Scientist: The target is a peptidase A2 domain-containing protein from Acidobacteriota, possibly just one domain of it.

Target sequence: MAHTFSFRIKHDYDTTKTGITIPVELTDGSNVVQIDAKLDTGASFCIFERAYGEMLGLNVEGGAQALVSTANSTFQAFGHWLTMTALGFQFDVMVYFAADENIRRSVLGRRGFIDQLRLCLIEHDGELYVSKYDDE

Starting nanobody, numbered sequentially along the chain: QVQLQESGGGLVQAGGSLRLSCAGSGRTDGISQVAWFRQAPGKEREFVSSIYLDDGLTVYRDSVKGRFTIARDNAANAVYLQMNSLKPEDTAVYYCAASSIYSGKLYWGQGTQVTVSS

The predicted pose of the binder on its target:
Amino acid sequence: MAHTFSFRIKHDYDTTKTGITIPVELTDGSNVVQIDAKLDTGASFCIFERAYGEMLGLNVEGGAQALVSTANSTFQAFGHWLTMTALGFQFDVMVYFAADENIRRSVLGRRGFIDQLRLCLIEHDGELYVSKYDDE
Amino acid sequence: QVQLQESGGGLVQAGGSLRLSCAGSGRTDGISQVAWFRQAPGKEREFVSSIYLDDGLTVYRDSVKGRFTIARDNAANAVYLQMNSLKPEDTAVYYCAASSIYSGKLYWGQGTQVTVSS
């Protein structure tokens, strides 16, 4: 019994890098930052380093306070509602910035990225296939 | 194609309580998160609270944490915001917003006025 899926976008990534890197753009409507983020199925949210929030001109602590987890750590972060562009898709989404400036991880997690997509990962070939959740 | 309707706003004395409701209609099956924002005259719209609809996780703006509670109505496509210990600085138009996994867009209601008198 086979299952067949179709995808609209193919993203080629460099298998020699640590992690599966996806270029991301964040904007609050006035300022823009470009981020190389890593796909992380173990992260509950999209979480970015504090410096990117500061580059957008945000009052980081003025966001929604949360304790967030990635695959190997838990830390305080602040949620801000922004527009995120990745892989040709645009998302109005809450993203989180780490409170501690020494957290040097930027990840695309389950809420706000993975949960809006259908994904197929072929690591051997460095291929990530993507469609919006309801795109056939 | 999600339509949101807020209700429950009004005039209340400081220290009092109000309950806001956000009812959804149309294509609501793809809503992943519902949020409340507020905007006071002459100020920018600011985040107040949100709830993730898959597991009920709630997040709050620091200034309302402990006073406001966001929750999902078990029987309806509705989310409410219980506002206790209201202060004059809570006076604002409160907007409900919903995030859809289908569009990636945030959909907004029309707003409901909350006025807290001293």
């Amino acid at each position: 019994m086979a299952h067949t899926f179709s995808f609209r976008i193919k993203h080629d990534y460099d298998t020699t890098k640590t992690g599966i890197t996806i270029p991301v753009e964040l904007t609050d409507g006035s300022n823009v930052v470009q981020i190389d983020a890593k796909l992380d199925t173990g992260a509950s949210f999209c979480i970015f380093e504090r410096a990117y929030g500061e580059m957008l001109g945000l009052n980081v602590e003025g966001g929604a306070q949360a304790l967030v987890s990635t695959a190997n750590s838990t830390f305080q972060a602040f949620g801000h509602w922004l527009t995120m562009t990745a892989l040709g898709f645009q998302f109005d989404v809450m993203v989180y910035f780490a409170a501690d400036e020494n957290i040097r991880r930027s990840v695309l997690g389950r809420r706000g990225f993975i949960d809006q997509l259908r994904l197929c990962l072929i690591e051997h070939d460095g291929e990530l296939y993507v469609s919006k959740y309801d795109d056939e | 194609q999600v339509q949101l309707q807020e209700s429950g706003g009004g005039l209340v004395q400081a220290g009092g309580s109000l309950r806001l409701s956000c009812a959804g209609s149309g294509r609501t099956d793809g809503i992943s998160q519902v949020a409340w924002f507020r905007q006071a005259p002459g100020k920018e719209r600011e985040f107040v609270s949100s709830i993730y609809l898959d597991d009920g996780l709630t997040v709050y703006r620091d200034s309302v944490k402990g006073r406001f509670t966001i929750a999902r109505d078990n029987a309806a496509n509705a989310v409410y915001l219980q506002m206790n210990s209201l202060k004059p600085e809570d006076t604002a138009v409160y907007y409900c917003a919903a995030s859809s996994i289908y569009s990636g867009k945030l959909y907004w209601g029309q707003g409901t006025q909350v006025t807290v008198s001293s």

Colleague: All structures and binding effects here are model predictions and should not be taken as experimental findings.

Scientist: Does Ala35Phe, in the binder's CDR1, hurt binding?

Colleague: Yes, it is predicted to hurt badly. Ala35 rests against the target's Trp81, and with phenylalanine there the model cannot place the binder with confidence. Two aromatic rings can pair well, but there may be no room for another ring where a methyl group sits.

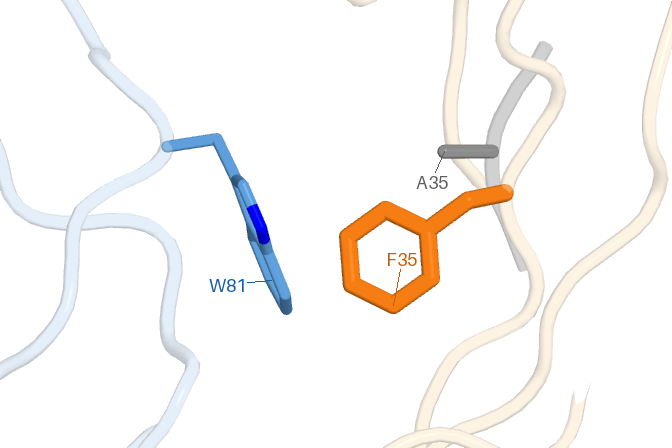
Ala35Phe beside the target's Trp81, with the old side chain in gray, the new one in orange and target residues in blue. Dashes in these pictures mark polar contacts in a single prediction; a bond that most other predictions lack is treated as absent in the text.

Scientist: Should Leu106Val, in CDR3, be considered a gain-of-binding variant?

Colleague: No, it is predicted to lose a great deal of binding. Leu106 also leans on the target's Trp81, and the valine variant has no reliable binding arrangement. Valine is still hydrophobic, but it is shorter and branches closer to the backbone, so the fit probably depends on leucine's particular shape.

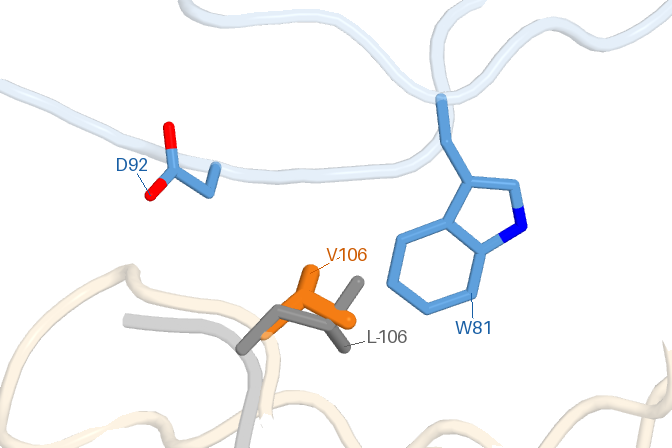
Leu106Val with the target's Trp81 and Asp92.

Scientist: Is Leu57Ile, in CDR2, favourable or unfavourable for binding?

Colleague: Strongly unfavourable, by the prediction. Leu57 lies against the target's Phe45 and Arg111, whereas with isoleucine the position of the binder becomes uncertain. The two residues are the same size, so the shifted branch may disturb the packing or the local backbone, though there are no new contacts to confirm that.

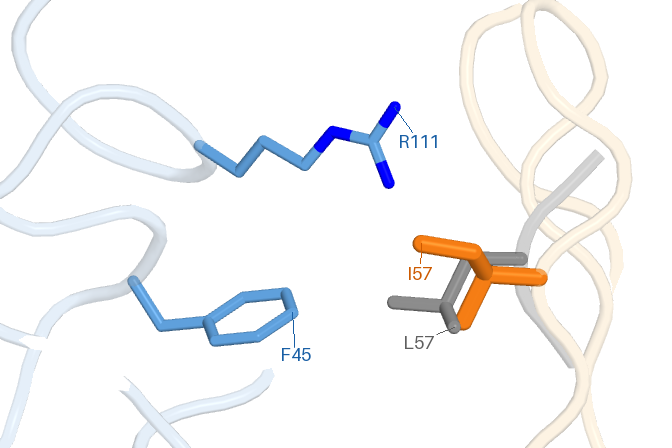
Leu57Ile with the target's Phe45 and Arg111.

Scientist: Is the CDR3 variant Tyr102Arg expected to keep, gain or lose binding?

Colleague: It is likely to gain binding. Tyr102 sits against the target's Tyr133 and Asp134. Arginine keeps those contacts and adds a salt bridge to Asp134. The benefit plausibly comes from a long side chain that still covers this loop while offering a positive charge to its carboxylate. The substitution is carried forward into the best design so far.

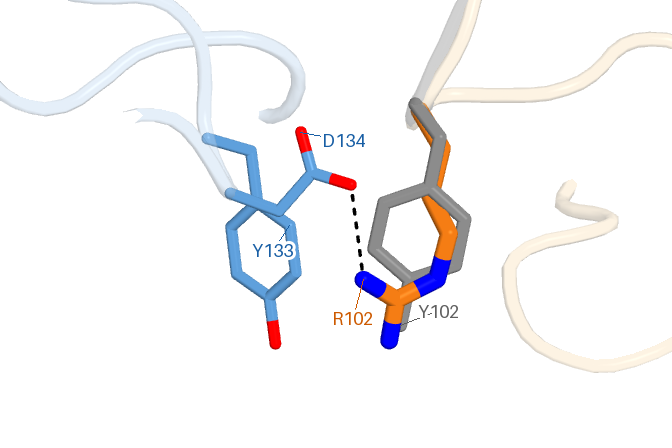
Tyr102Arg with the target's Tyr133 and Asp134.

Scientist: Is Tyr52Trp, in CDR2, predicted to improve on the best design so far?

Colleague: No, it is a large step backward. Tyr52 nestles against the target's Phe45 and Arg111 and hydrogen-bonds to its Tyr96. Tryptophan keeps the packing but loses the hydrogen bond. The binder's Leu57 also leaves Phe45, and its Tyr60 loses a backbone hydrogen bond to the target's Gln65. The larger ring seems to unsettle its neighbours while failing to replace tyrosine's hydroxyl.

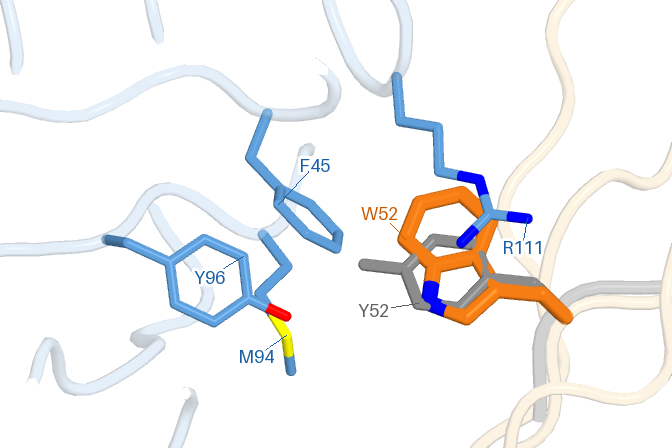
Tyr52Trp with the target's Phe45, Met94, Tyr96 and Arg111.

Scientist: Does Ser99His, in CDR3, hurt binding?

Colleague: No, the model says it helps. Ser99 packs only against the target's Trp81. Histidine keeps that contact, extends to the target's Asp92 and Gln116, and forms a hydrogen bond to the backbone of Asp92. A compact polar ring appears well suited to a spot bordered by both an aromatic residue and polar groups. His99 joins Arg102 in the best design so far.

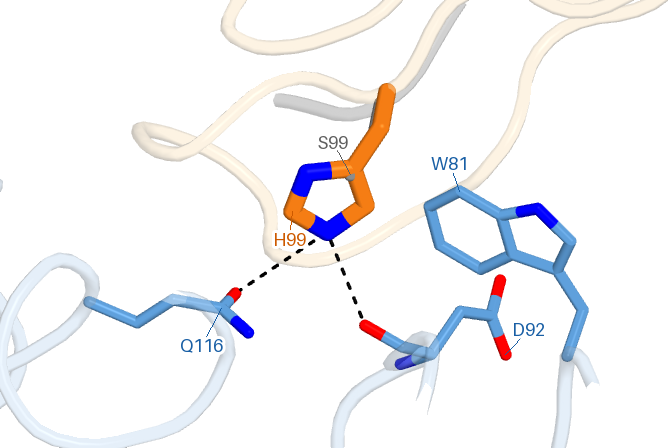
Ser99His with the target's Trp81, Asp92 and Gln116.

Scientist: Should Lys105Arg, also in CDR3, count as a gain-of-binding variant?

Colleague: No, its predicted effect is about neutral. Lys105 only grazes the target's Gln90 and Asp92, and arginine just brushes Asp92. Neither forms a salt bridge despite the nearby acid, so exchanging one positive residue for another at this fringe seems to matter little. Lys105 stays.

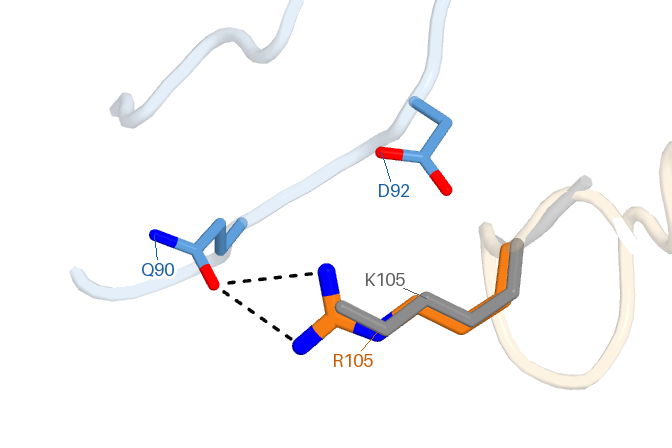
Lys105Arg with the target's Gln90 and Asp92.

Scientist: Tell me whether Leu106Tyr is favourable or unfavourable.

Colleague: It is computed to be very unfavourable. In the best design so far, Leu106 contacts the target's Trp81, and its backbone hydrogen-bonds to the target's Asp92. Tyrosine touches Trp81, Asp92 and Val93 but gives up that bond. Elsewhere, the binder's His99 comes off Trp81, and its Tyr60 and Lys65 lose their hydrogen bonds to the target's Gln65. The ring may shift the whole binder. With valine also faring poorly, the position seems to need a specific shape.

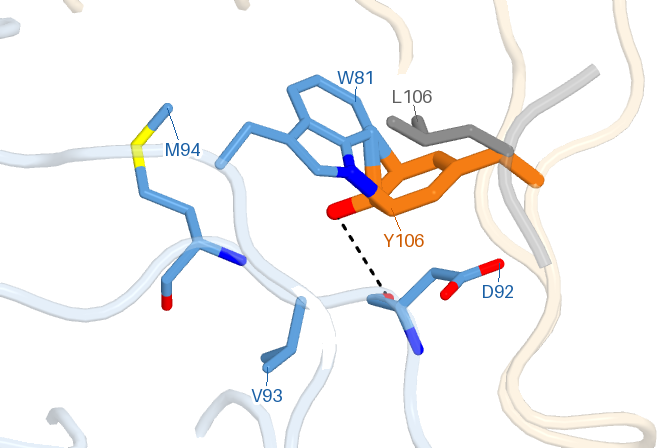
Leu106Tyr with the target's Trp81, Asp92, Val93 and Met94.

Scientist: Would His99Gln keep, gain or lose binding?

Colleague: It is expected to lose much of it. Glutamine preserves histidine's hydrogen bond to the backbone of the target's Asp92, but not the packing against Trp81, Asp92 and Gln116. Farther off, the binder's Phe47 loses contact with the target's Ala64, and the binder's Tyr52 loses its hold on Phe45 and Tyr96. The hydrogen bond alone appears insufficient, perhaps because the flat ring helps seat the binder.

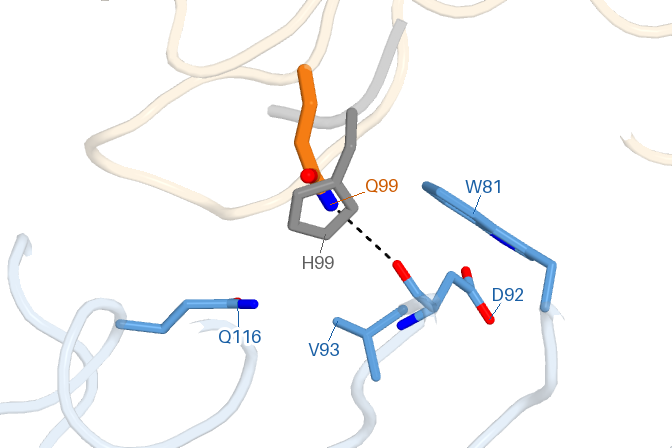
His99Gln with the target's Trp81, Asp92, Val93 and Gln116.

Scientist: Is Ser100Thr, the next residue in CDR3, an improvement on the best design so far?

Colleague: No, it is predicted to be far worse. Serine and threonine both make only glancing contact with the target's Gln116, so direct contacts do not explain the result. The neighbours do change. The binder's Ile101 gains contact with the target's Asp115, but His99 stops packing against Asp92 and Gln116, and Arg102 moves off Tyr133. The added methyl group may reshape the loop that presents those side chains.

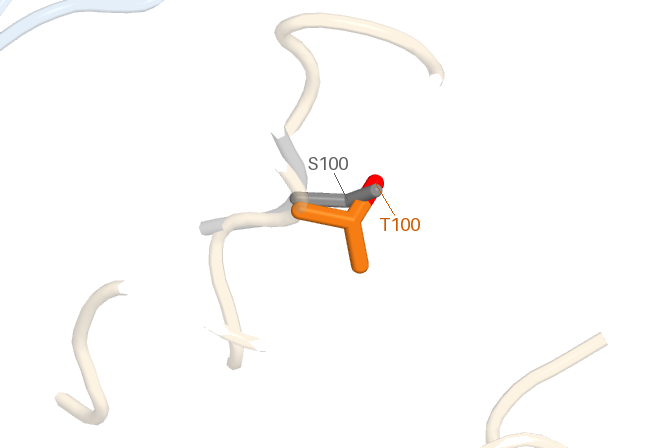
Ser100Thr, with no target residue close enough to be drawn.

Scientist: Does Gly104Val, farther along CDR3, hurt binding?

Colleague: Yes, severely, according to the model. Gly104 makes a backbone-to-backbone hydrogen bond with Asp92, in a strand of the target. With valine, no trustworthy complex emerges. Glycine allows a close approach and backbone angles that valine resists, and either could be needed for this pairing.

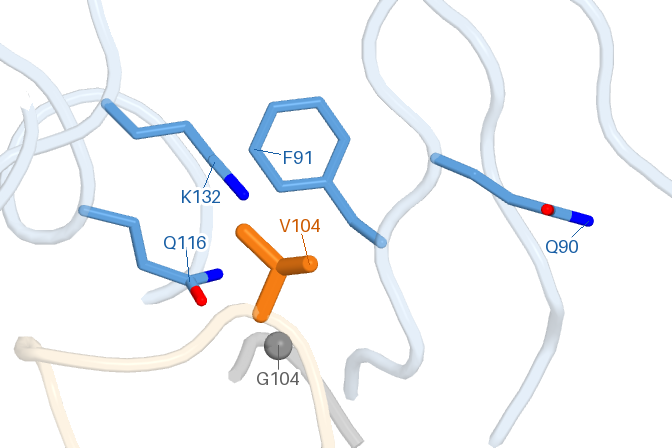
Gly104Val with the target's Gln90, Phe91, Gln116 and Lys132.

Scientist: Is Ser103Leu, in the same loop, a gain-of-binding variant?

Colleague: No, it is predicted to lose binding, clearly but less steeply than Gly104Val. The backbone of Ser103 hydrogen-bonds to the target's Lys132, while leucine is left only skimming that residue. The binder's Ile101 picks up the target's Asp115, but His99 loses Gln116. Leucine seems to displace the loop without finding a hydrophobic partner in return.

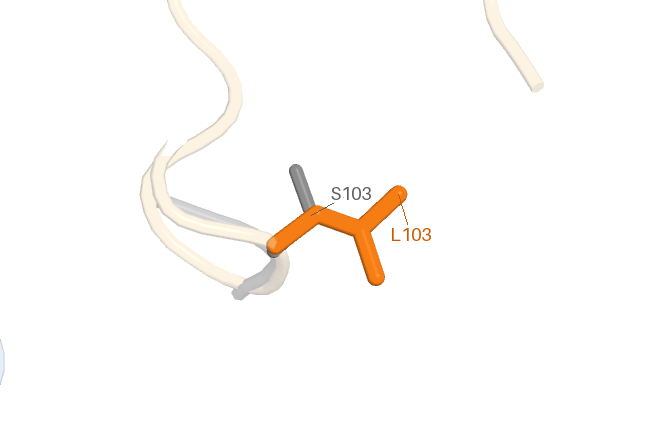
Ser103Leu, with no target residue near enough to be drawn.

Scientist: Is His99Phe favourable or unfavourable for binding?

Colleague: The prediction is strongly unfavourable. Phenylalanine packs against the target's Trp81, Asp92 and Gln116 as histidine does, but its side chain cannot hydrogen-bond to the Asp92 backbone. This complements His99Gln, which keeps the bond and loses the packing. Together they suggest that the position needs both, and of the residues tried only histidine supplies both.

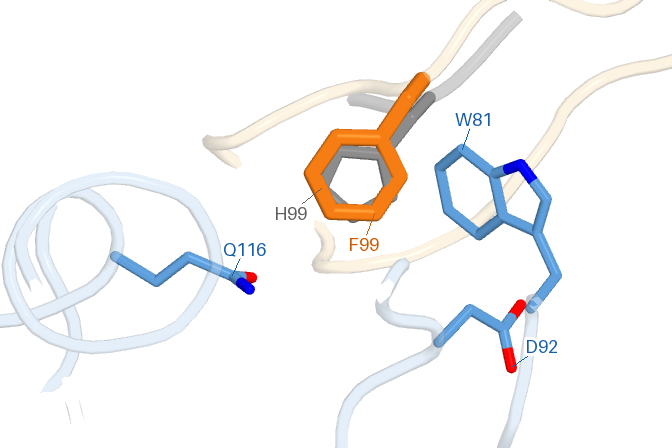
His99Phe with the target's Trp81, Asp92 and Gln116.

Scientist: Is Ala35Leu, in CDR1, expected to keep, gain or lose binding?

Colleague: It is expected to lose binding by a wide margin. In the best design so far, Ala35 has only slight contact with the target's Trp81. Leucine presses against it more fully, but the binder's Tyr52 loses the target's Phe45 and Tyr96, and the binder's Lys65 loses its hydrogen bond to the target's Gln65. As with phenylalanine, the likely trouble is bulk, which may push the rest of the interface out of place.

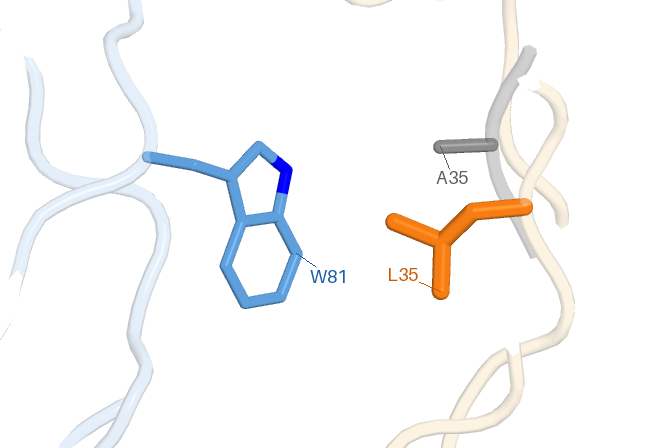
Ala35Leu with the target's Trp81.

Scientist: Does Leu106His improve on the best design so far?

Colleague: No, it is a large predicted setback. Histidine retains leucine's contact with the target's Trp81 and the backbone hydrogen bond to Asp92. It adds packing against Asp92 and a hydrogen bond to that residue's backbone, while the binder's Ala35 and Ala97 close in on Trp81. However, His99 loses the target's Gln116, and the binder's Ile101 and Arg102 both leave Tyr133. The local gains seem to come at the expense of the rest of CDR3, again suggesting that leucine's shape matters.

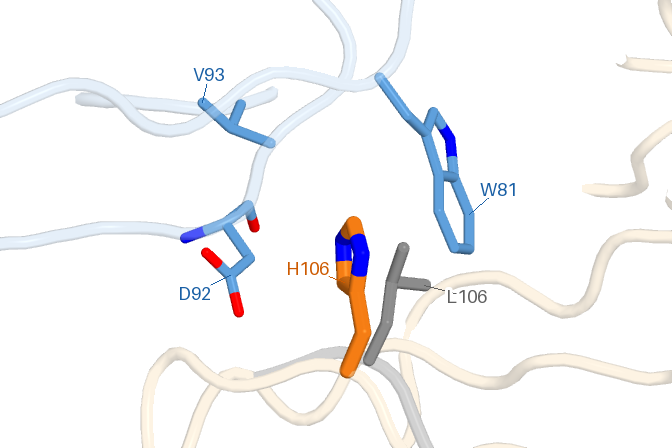
Leu106His with the target's Trp81, Asp92 and Val93.

Scientist: Which design is best overall?

Colleague: The one carrying Ser99His and Tyr102Arg. It is predicted to bind far better than the starting nanobody, and its interface is modelled with confidence.

Final sequence: QVQLQESGGGLVQAGGSLRLSCAGSGRTDGISQVAWFRQAPGKEREFVSSIYLDDGLTVYRDSVKGRFTIARDNAANAVYLQMNSLKPEDTAVYYCAAHSIRSGKLYWGQGTQVTVSS

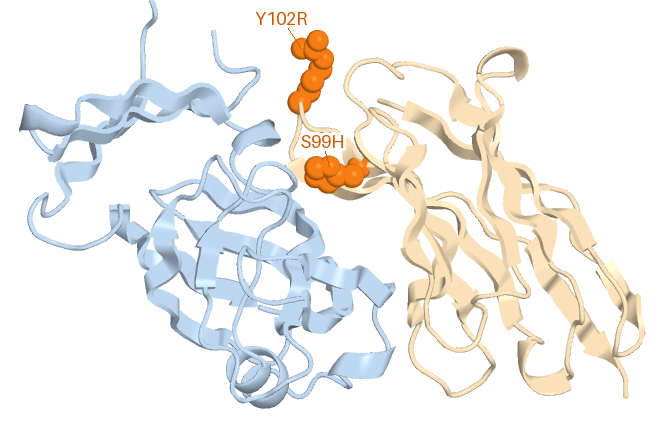
The whole final complex, with the target in pale blue, the binder in pale orange and the side chains that differ from the start as orange spheres.

Scientist: What does this target want from a binder?

Colleague: The predictions favour a closely fitted surface around the target's Trp81, formed by the binder's Gln33, Phe37, His99 and Leu106, with a small residue at 35. Position 99 does best with a polar ring that both packs and hydrogen-bonds to the Asp92 backbone. At 102, they favour a long, positive side chain that pairs with the target's Asp134 and, with the binder's Ile101, covers Tyr133. Small residues at 100, 103 and 104 appear to keep CDR3 positioned for its backbone bonds to the target's Asp92 and Lys132, while 105 accepts lysine or arginine.

In CDR2, they favour tyrosine at 52, contacting the target's Phe45 and Arg111 and bonding to Tyr96, and leucine at 57 against Phe45. The binder's Asp54 and Asp55 form salt bridges to Arg111, its Phe47 and Val59 cover the target's Ala64, and its Tyr60 and Lys65 bond to the target's Gln65, though none of these is tested by substitution.

The predictions argue against extra bulk at binder positions 35, 52, 100, 103 and 104, and against even similar-looking replacements for Leu57 and Leu106. They also disfavour gaining a local contact at the cost of established ones elsewhere. Both favoured substitutions keep the old residue's contacts and add a matching polar interaction.